# Nanobody substitutions against PTS sugar transporter subunit IIA

The target was PTS sugar transporter subunit IIA from an unclassified Anaerococcus.

Target sequence: MGIFDIFKKDENDDDLENEKPTKNSKEIIYSPMLGQKLDIKECIDKVFSTEIVGKGCLIVPSLGKVYSPCDGKISLLADSLHAIGISSKSGAEILIHIGIDTVELKGEGFTSHVEIYDEVKKGDLLMDFDIEKIKEAGKSLQSPIIITNTDEFDVKVLESDLEVSNTDPVLEVIAK

Starting nanobody (VHH), numbered sequentially along the chain: EVQLVESGGGLVQAGGSLRLSCVASGIDIENSVHAWYRQPPGNERDWVATIVGDKTELADSVKGRFTVSRDNAKNTLYLQMNSLEPEDTATYYCWDLLYDIWGQGTLVTVSS

The predicted pose of the binder on its target:
């Protein structure tokens, strides 16, 4: 059972076997943000930089928008709107954490365009957030993009330019 | 309501031990990511430890002295702090990643 099973809760989770992805299937995960891509190990918060939560990359956004990195379903939407979880078509669990310590803003400056369990397509606008409010609060814009179910997926961080957009691939997930 | 409540802090002499508790309600700690942080007086909050499932990571400054654990039946996280040093003096907070919620903190004072 994965670490994010709590956000998959609905009335039928116990009755349904989790869909297992086809072994060796590959899926491309696109950048959910425009900005600067960094190694996840550069994250100022050791919860993310130690990779104990999962593998991925770090985006420092230049624009206050979050786009869906893949076709899938919203599996987590934090009450303070600082984090979004997506289950991809292949079953990879993607966590997008907007900034560091941004829960302290209590949702101020964040606007969701989706609800939990919504179906989404790559490139759909999921969230607007106010970069200046985050900066004015003294919070980091570093935004981890993490595949959390690494027991089920190998994660390859793709080579990219330092600056990325929501049309650039950043990760490849490979079903084990 | 999702809530985290820390306890177990207090005054202790250098070389001593304390066990901090973080009682969770409204969530099941078994299926989440938790961390301990500390904020020394007048300083920024520092990461201390993370627990994910049965895996743990600790900051270099506390390795060998602190351990993190949980009791799923009591929905409680623990931070066992041994061989305490004056520089361990801080308010200690537990944190849940999925709800991004903090407890109110518990003060640990280590006297020399």
């Amino acid at each position: 059972m994965g670490i994010f099973d709590i956000f998959k809760k609905d009335e039928n989770d116990d009755d349904l076997e989790n869909e297992k992805p086809t072994k060796n299937s590959k899926e491309i995960i696109y950048s959910p943000m425009l900005g600067q891509k960094l190694d996840i190990k550069e994250c100022i918060d050791k919860v993310f930089s130690t990779e104990i939560v999962g593998k991925g990359c770090l985006i420092v956004p230049s624009l206050g928008k979050v786009y869906s990195p893949c076709d899938g379903k919203i599996s987590l939407l934090a009450d303070s709107l600082h984090a979004i979880g997506i289950s991809s078509k292949s079953g990879a669990e993607i966590l997008i954490h907007i900034g560091i310590d941004t829960v302290e803003l209590k949702g101020e400056g964040f606007t969701s365009h989706v609800e939990i369990y919504d179906e989404v397509k790559k490139g759909d606008l999921l969230m607007d957030f106010d970069i200046e409010k985050i900066k004015e609060a003294g919070k980091s814009l570093q935004s981890p993009i993490i595949i959390t179910n690494t027991d089920e997926f190998d994660v390859k961080v793709l080579e990219s330019d330092l600056e990325v957009s929501n049309t650039d691939p950043v990760l490849e997930v490979i079903a084990k | 309501e999702v809530q985290l409540v820390e306890s177990g802090g207090g005054l202790v002499q250098a070389g001593g031990s304390l066990r901090l508790s973080c009682v969770a309600s409204g969530i099941d700690i078994e299926n989440s990511v938790h961390a301990w942080y500390r904020q020394p007086p007048g300083n920024e909050r520092d990461w201390v430890a993370t627990i994910v499932g049965d895996k743990t990571e600790l900051a270099d400054s506390v390795k060998g002295r602190f351990t993190v654990s949980r009791d799923n039946a009591k929905n409680t996280l623990y931070l066992q702090m041994n061989s305490l040093e004056p520089e361990d003096t801080a308010t200690y907070y537990c944190w849940d990643l999925l709800y991004d919620i903090w407890g109110q903190g518990t003060l640990v004072t280590v006297s020399s």

All structures and outcomes here came from computational prediction, and none was measured in a lab.

## D100E

The first variant, D100E in CDR3, had a large positive predicted effect and became the current lead. The binder's D100 had rested against target H82 and V103. E100 kept those contacts, reached target H97 and hydrogen-bonded to both histidines. Its extra methylene probably brought the carboxylate within bonding range.

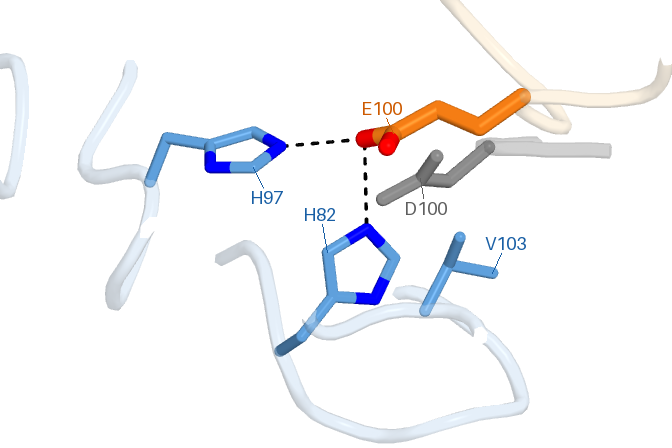
D100E beside target H82, H97 and V103, with the old side chain in gray, the new one in orange and target residues in blue. The close-ups each come from a single predicted structure, whose polar contacts are dashed; the discussion ignores those that don't recur across predictions.

## I27L/N31H

The predicted effect of I27L/N31H in CDR1 was neutral, and the lead stayed. Position 27 had no stable target contact before or after. H31 traded the packing of N31 on target I6 for glancing contacts with M1, I3, F4 and D5, while binder V52 gained target I3, possibly offsetting the loss.

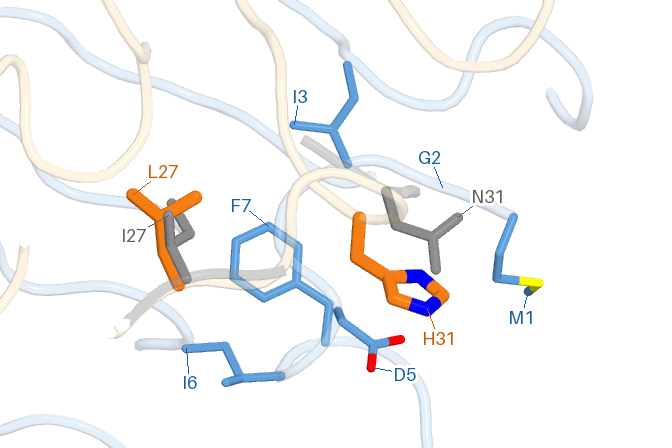
I27L/N31H with target M1, G2, I3, D5, I6 and F7.

## N31E/A35V

N31E/A35V, also in CDR1, had a negative predicted effect and was dropped. E31 lost target I6 and only grazed F7. V35 packed against target V47, which alanine had just brushed, but binder Y37 and W95 lost V47, and binder L97 lost target F48. The valine may have crowded its neighbors, though its role was not isolated.

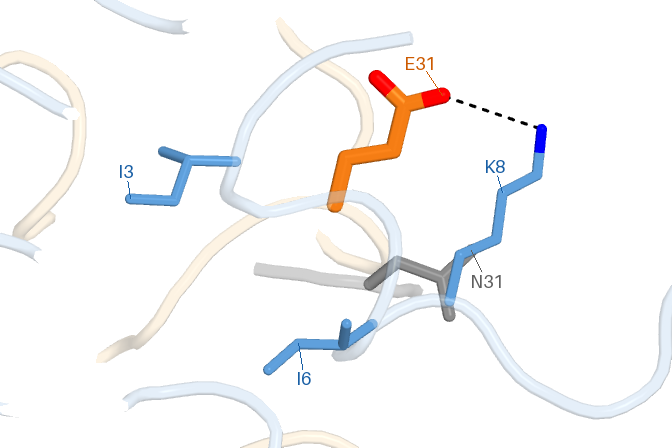
N31E with target I3, I6 and K8.

## L98W

For L98W in CDR3, the predicted effect was negative. In the current lead, L98 lay against target F7, whereas the tryptophan spread over I3, F4, I6, F7 and L76. Broader hydrophobic contact thus brought no benefit, and the contacts did not explain the decline. Leucine was retained.

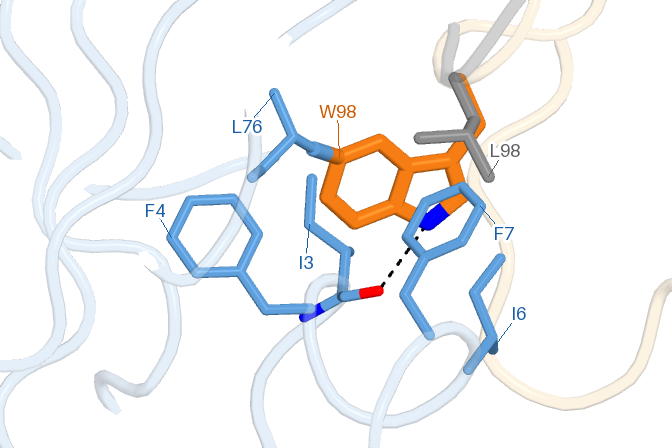
L98W with target I3, F4, I6, F7 and L76.

## D28A/Y99R

Combining D28A in CDR1 with Y99R in CDR3 gave a strongly negative predicted effect, so neither was kept. Position 28 stayed clear of the target. R99 formed a salt bridge with target D79, where tyrosine had lightly touched V103. The new ion pair may not have compensated for losing an aromatic ring next to binder E100, or D28 may have mattered to loop shape.

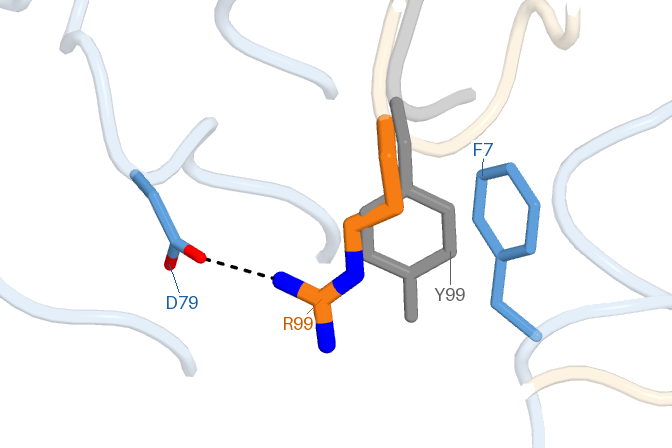
Y99R with target F7 and D79.

## S32L

S32L in CDR1 was predicted to be neutral and was not adopted. Serine had skimmed target I3, and leucine packed against I6. This added hydrophobic contact with the target's N-terminal helix apparently counted for little.

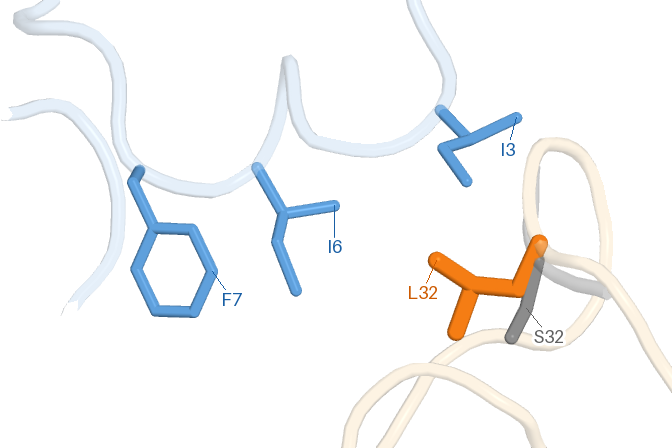
S32L with target I3, I6 and F7.

## E57M/L98V

A large negative effect was predicted for E57M/L98V, leaving the lead unchanged. In CDR2, M57 lay against target T50, whereas glutamate had contacted I52. The shorter V98 moved from target F7 to F4 and I6. Binder K55 also lost its salt bridge with target D151, a plausible cost that could not be assigned to either substitution.

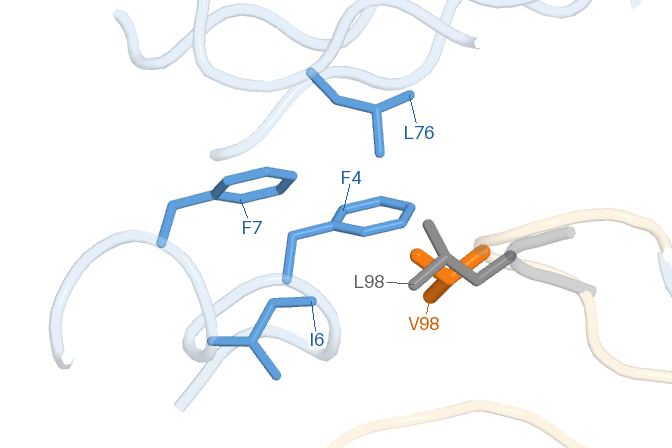
L98V with target F4, I6, F7 and L76.

## E57Y/L98Q

At the same positions, E57Y/L98Q had a strongly negative predicted effect and was discarded. E57 and L98 had contacted target I52 and F7, respectively. The variant could not be placed reliably on the target, so there were no new contacts to interpret.

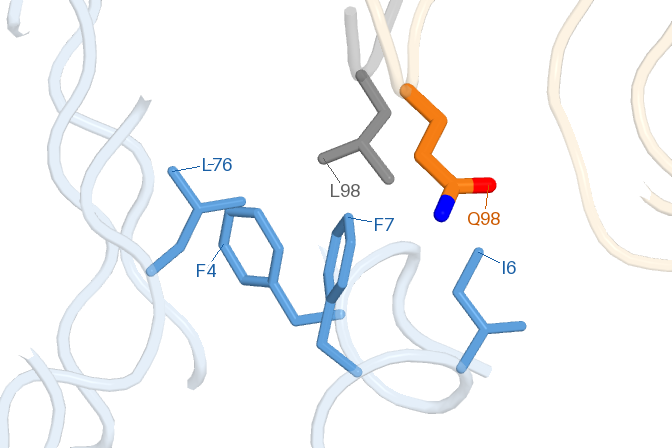
L98Q with target F4, I6, F7 and L76.

## S32T/L98R

The predicted effect of S32T/L98R was positive, and this variant became the current lead. Position 32 exchanged a faint contact with target I3 for one with F4. R98 left target F7, packed against L76 and hydrogen-bonded to the backbone of K8. Arginine offers both a long aliphatic stem and a hydrogen-bonding tip, which may suit this site, although T32 could also have contributed.

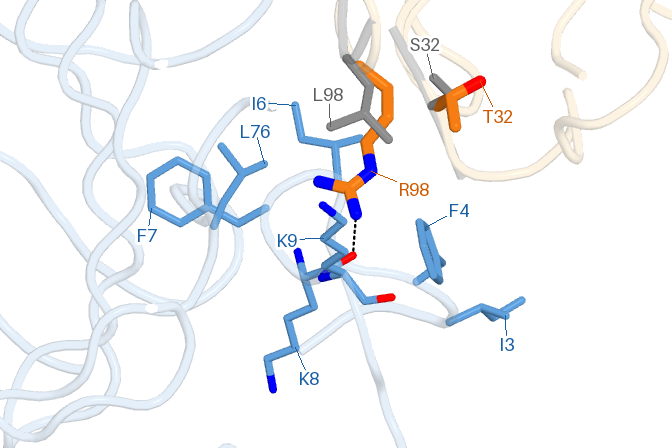
S32T/L98R with target I3, F4, I6, F7, K8, K9 and L76.

## D28N/N31D

D28N/N31D in CDR1 came out neutral in the prediction and was not carried forward. Position 28 again made no lasting contact. N31 had brushed target I3 and F4, while D31 sat near the like-charged target D5. Any repulsion seemed mild, perhaps because this edge was loosely packed.

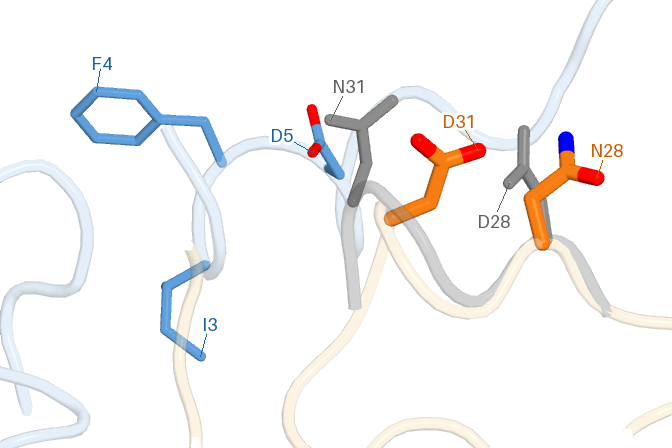
D28N/N31D with target I3, F4 and D5.

## T32S/E57Q

With T32S/E57Q, the predicted effect was negative, and the lead was retained. Restoring serine removed the light touch on target F4. Q57 kept target I52 and added T50, and binder R98 gained target F7. These contacts offered no clear explanation; the loss of either the threonine methyl or the glutamate charge could have mattered.

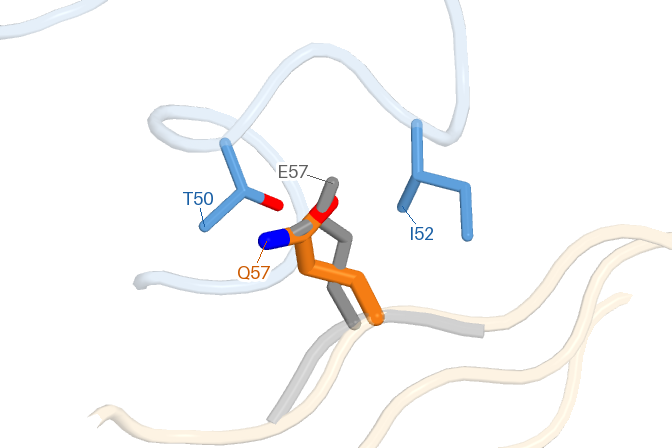
E57Q with target T50 and I52.

## A35S/L97R

A35S/L97R had a large negative predicted effect and was set aside. Binder A35 had grazed target V47, and L97 in CDR3 had packed against target F48 and V53. No trustworthy binding arrangement emerged for the variant. A charged arginine on that hydrophobic patch was a likely cause, though A35S was not tested separately.

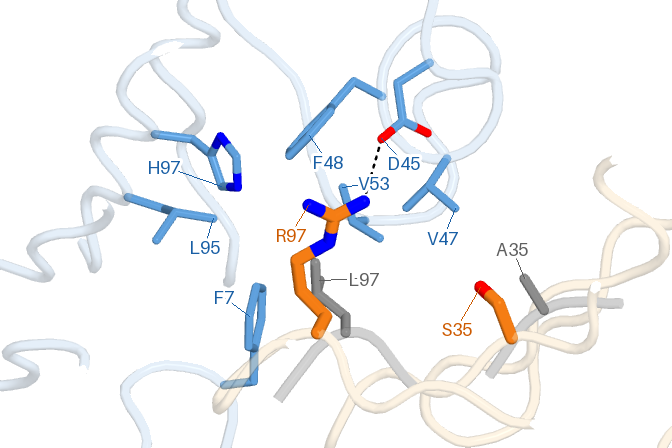
A35S/L97R with target F7, D45, V47, F48, V53, L95 and H97.

## I29V/H34L

A positive effect was predicted for I29V/H34L in CDR1, making it the current lead. Neither position contacted the target consistently, before or after. However, binder N31 regained target I6 and binder R98 packed against target F7. The benefit may have been indirect, through the way the nanobody supported its loops.

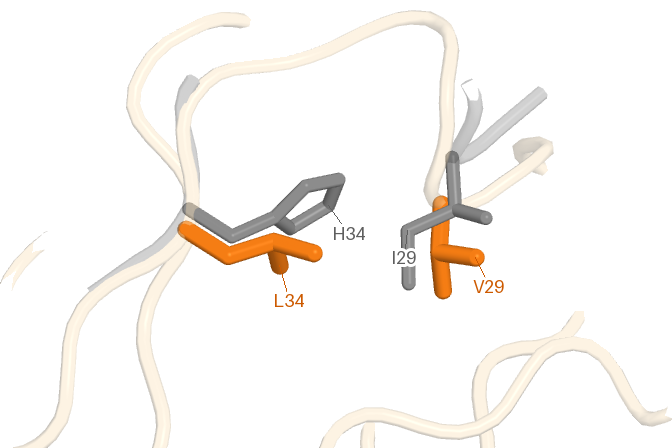
I29V/H34L, with no target residue close enough to be drawn.

## T50K

For T50K in CDR2, the predicted effect was strongly negative, so threonine stayed. Lysine kept the packing on target I52 and added a hydrogen bond to its backbone, but the nanobody shifted. Binder Y37 gained target I52, and binder E44 and D46 formed salt bridges with target K46.

In exchange, binder Y37 lost its hydrogen bond to target D45, binder W47 lost target K46, and binder N31 lost target I6. The long side chain probably did not fit the original arrangement.

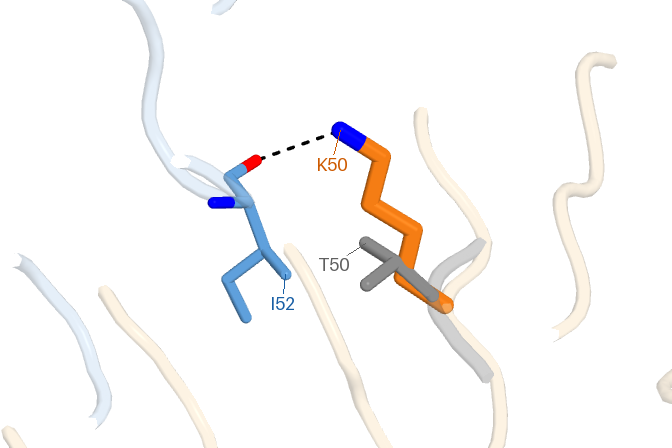
T50K with target I52, showing the old binder superimposed on the new pose.

## V33F/K55Y

V33F/K55Y produced a large negative predicted effect and was not kept. V33 in CDR1 had lightly touched target I3, F7 and V53, while K55 in CDR2 had packed against target I52 and paired with D151. The variant's placement was too uncertain to read. Added aromatic bulk, removal of the salt bridge, or both may have been responsible.

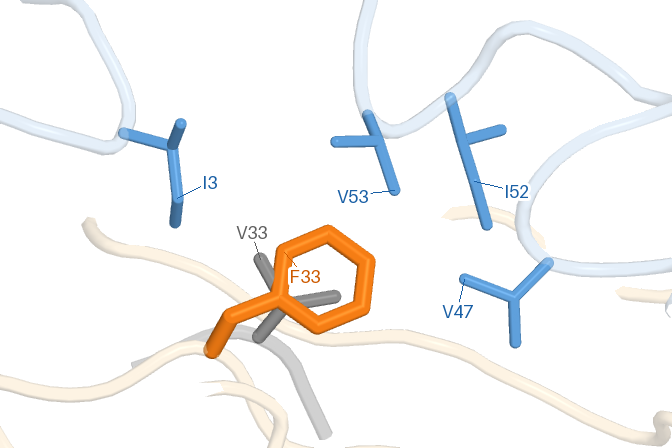
V33F with target I3, V47, I52 and V53.

## E100T

The predicted effect of E100T in CDR3 was strongly negative, and glutamate remained. Threonine still hydrogen-bonded to target H82 and contacted V103, but it lost H97 entirely, along with the packing on H82. Together with the aspartate result, this suggested that the position needed enough reach to engage both histidines.

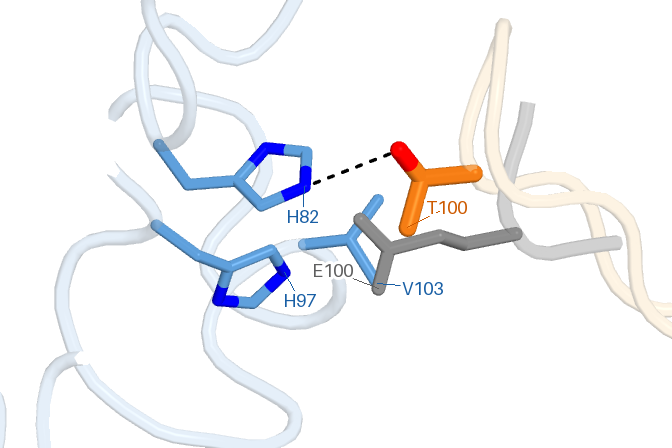
E100T with target H82, H97 and V103.

## N31I/G53I

N31I/G53I was predicted to have a negative effect and was dropped. I31 packed against target I6, as asparagine had, and position 53 in CDR2 stayed off the target. The contacts did not account for the result, although replacing glycine with a branched residue may have strained the loop.

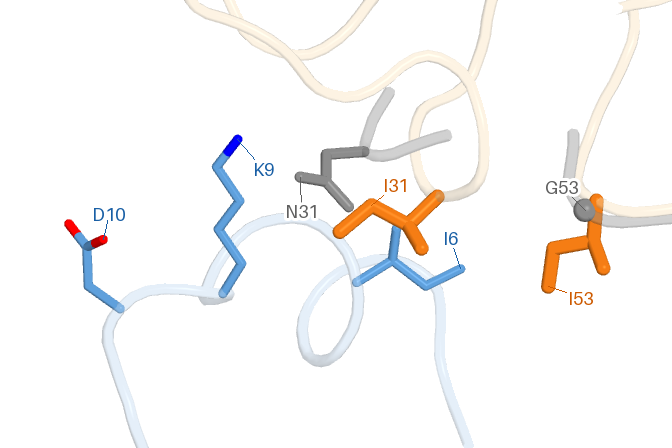
N31I/G53I with target I6, K9 and D10.

## Final design and target preferences

The best design overall carried I29V/S32T/H34L/L98R/D100E. Its interface was confidently modelled, and the predicted effect relative to the start was strongly positive.

Final sequence: EVQLVESGGGLVQAGGSLRLSCVASGIDVENTVLAWYRQPPGNERDWVATIVGDKTELADSVKGRFTVSRDNAKNTLYLQMNSLEPEDTATYYCWDLRYEIWGQGTLVTVSS

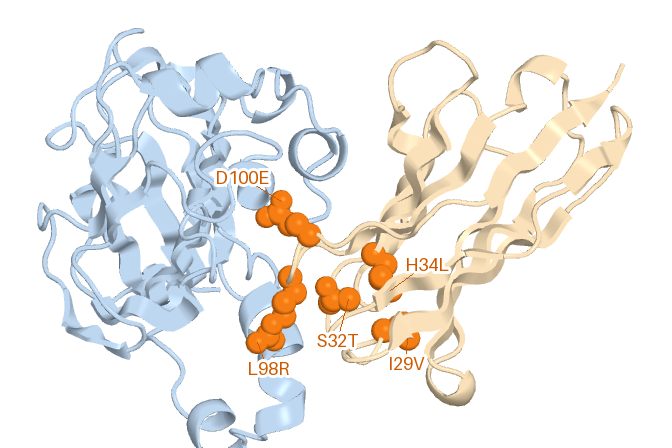
The final complex, with the target in pale blue, the binder in pale orange and side chains that differ from the start as orange spheres.

The predictions most clearly favored glutamate at binder position 100, bonding to target H82 and H97, over shorter side chains. They also favored hydrophobic cover for target V47, F48 and V53, supplied by binder Y37, W95 and L97. Y37 also hydrogen-bonded to target D45, and binder W47 lay against target K46 and T50. These aromatic residues were never varied.

Around target I52, the preferred CDR2 had a compact residue at 50, V52, an acidic E57, and K55 paired with target D151. At the target's N-terminal helix, the predictions favored R98, introduced with T32, which in the final model packed against target F7 and bonded to its backbone. Binder N31 contacted target I6 but tolerated some change, and the V29/L34 pair helped without direct contact.

The predictions argued against tryptophan at binder position 98, lysine at 50 and, less certainly, arginine at 97 or 99 and aromatics at 33 or 55. New packing or salt bridges were not enough in themselves, especially when they displaced existing contacts.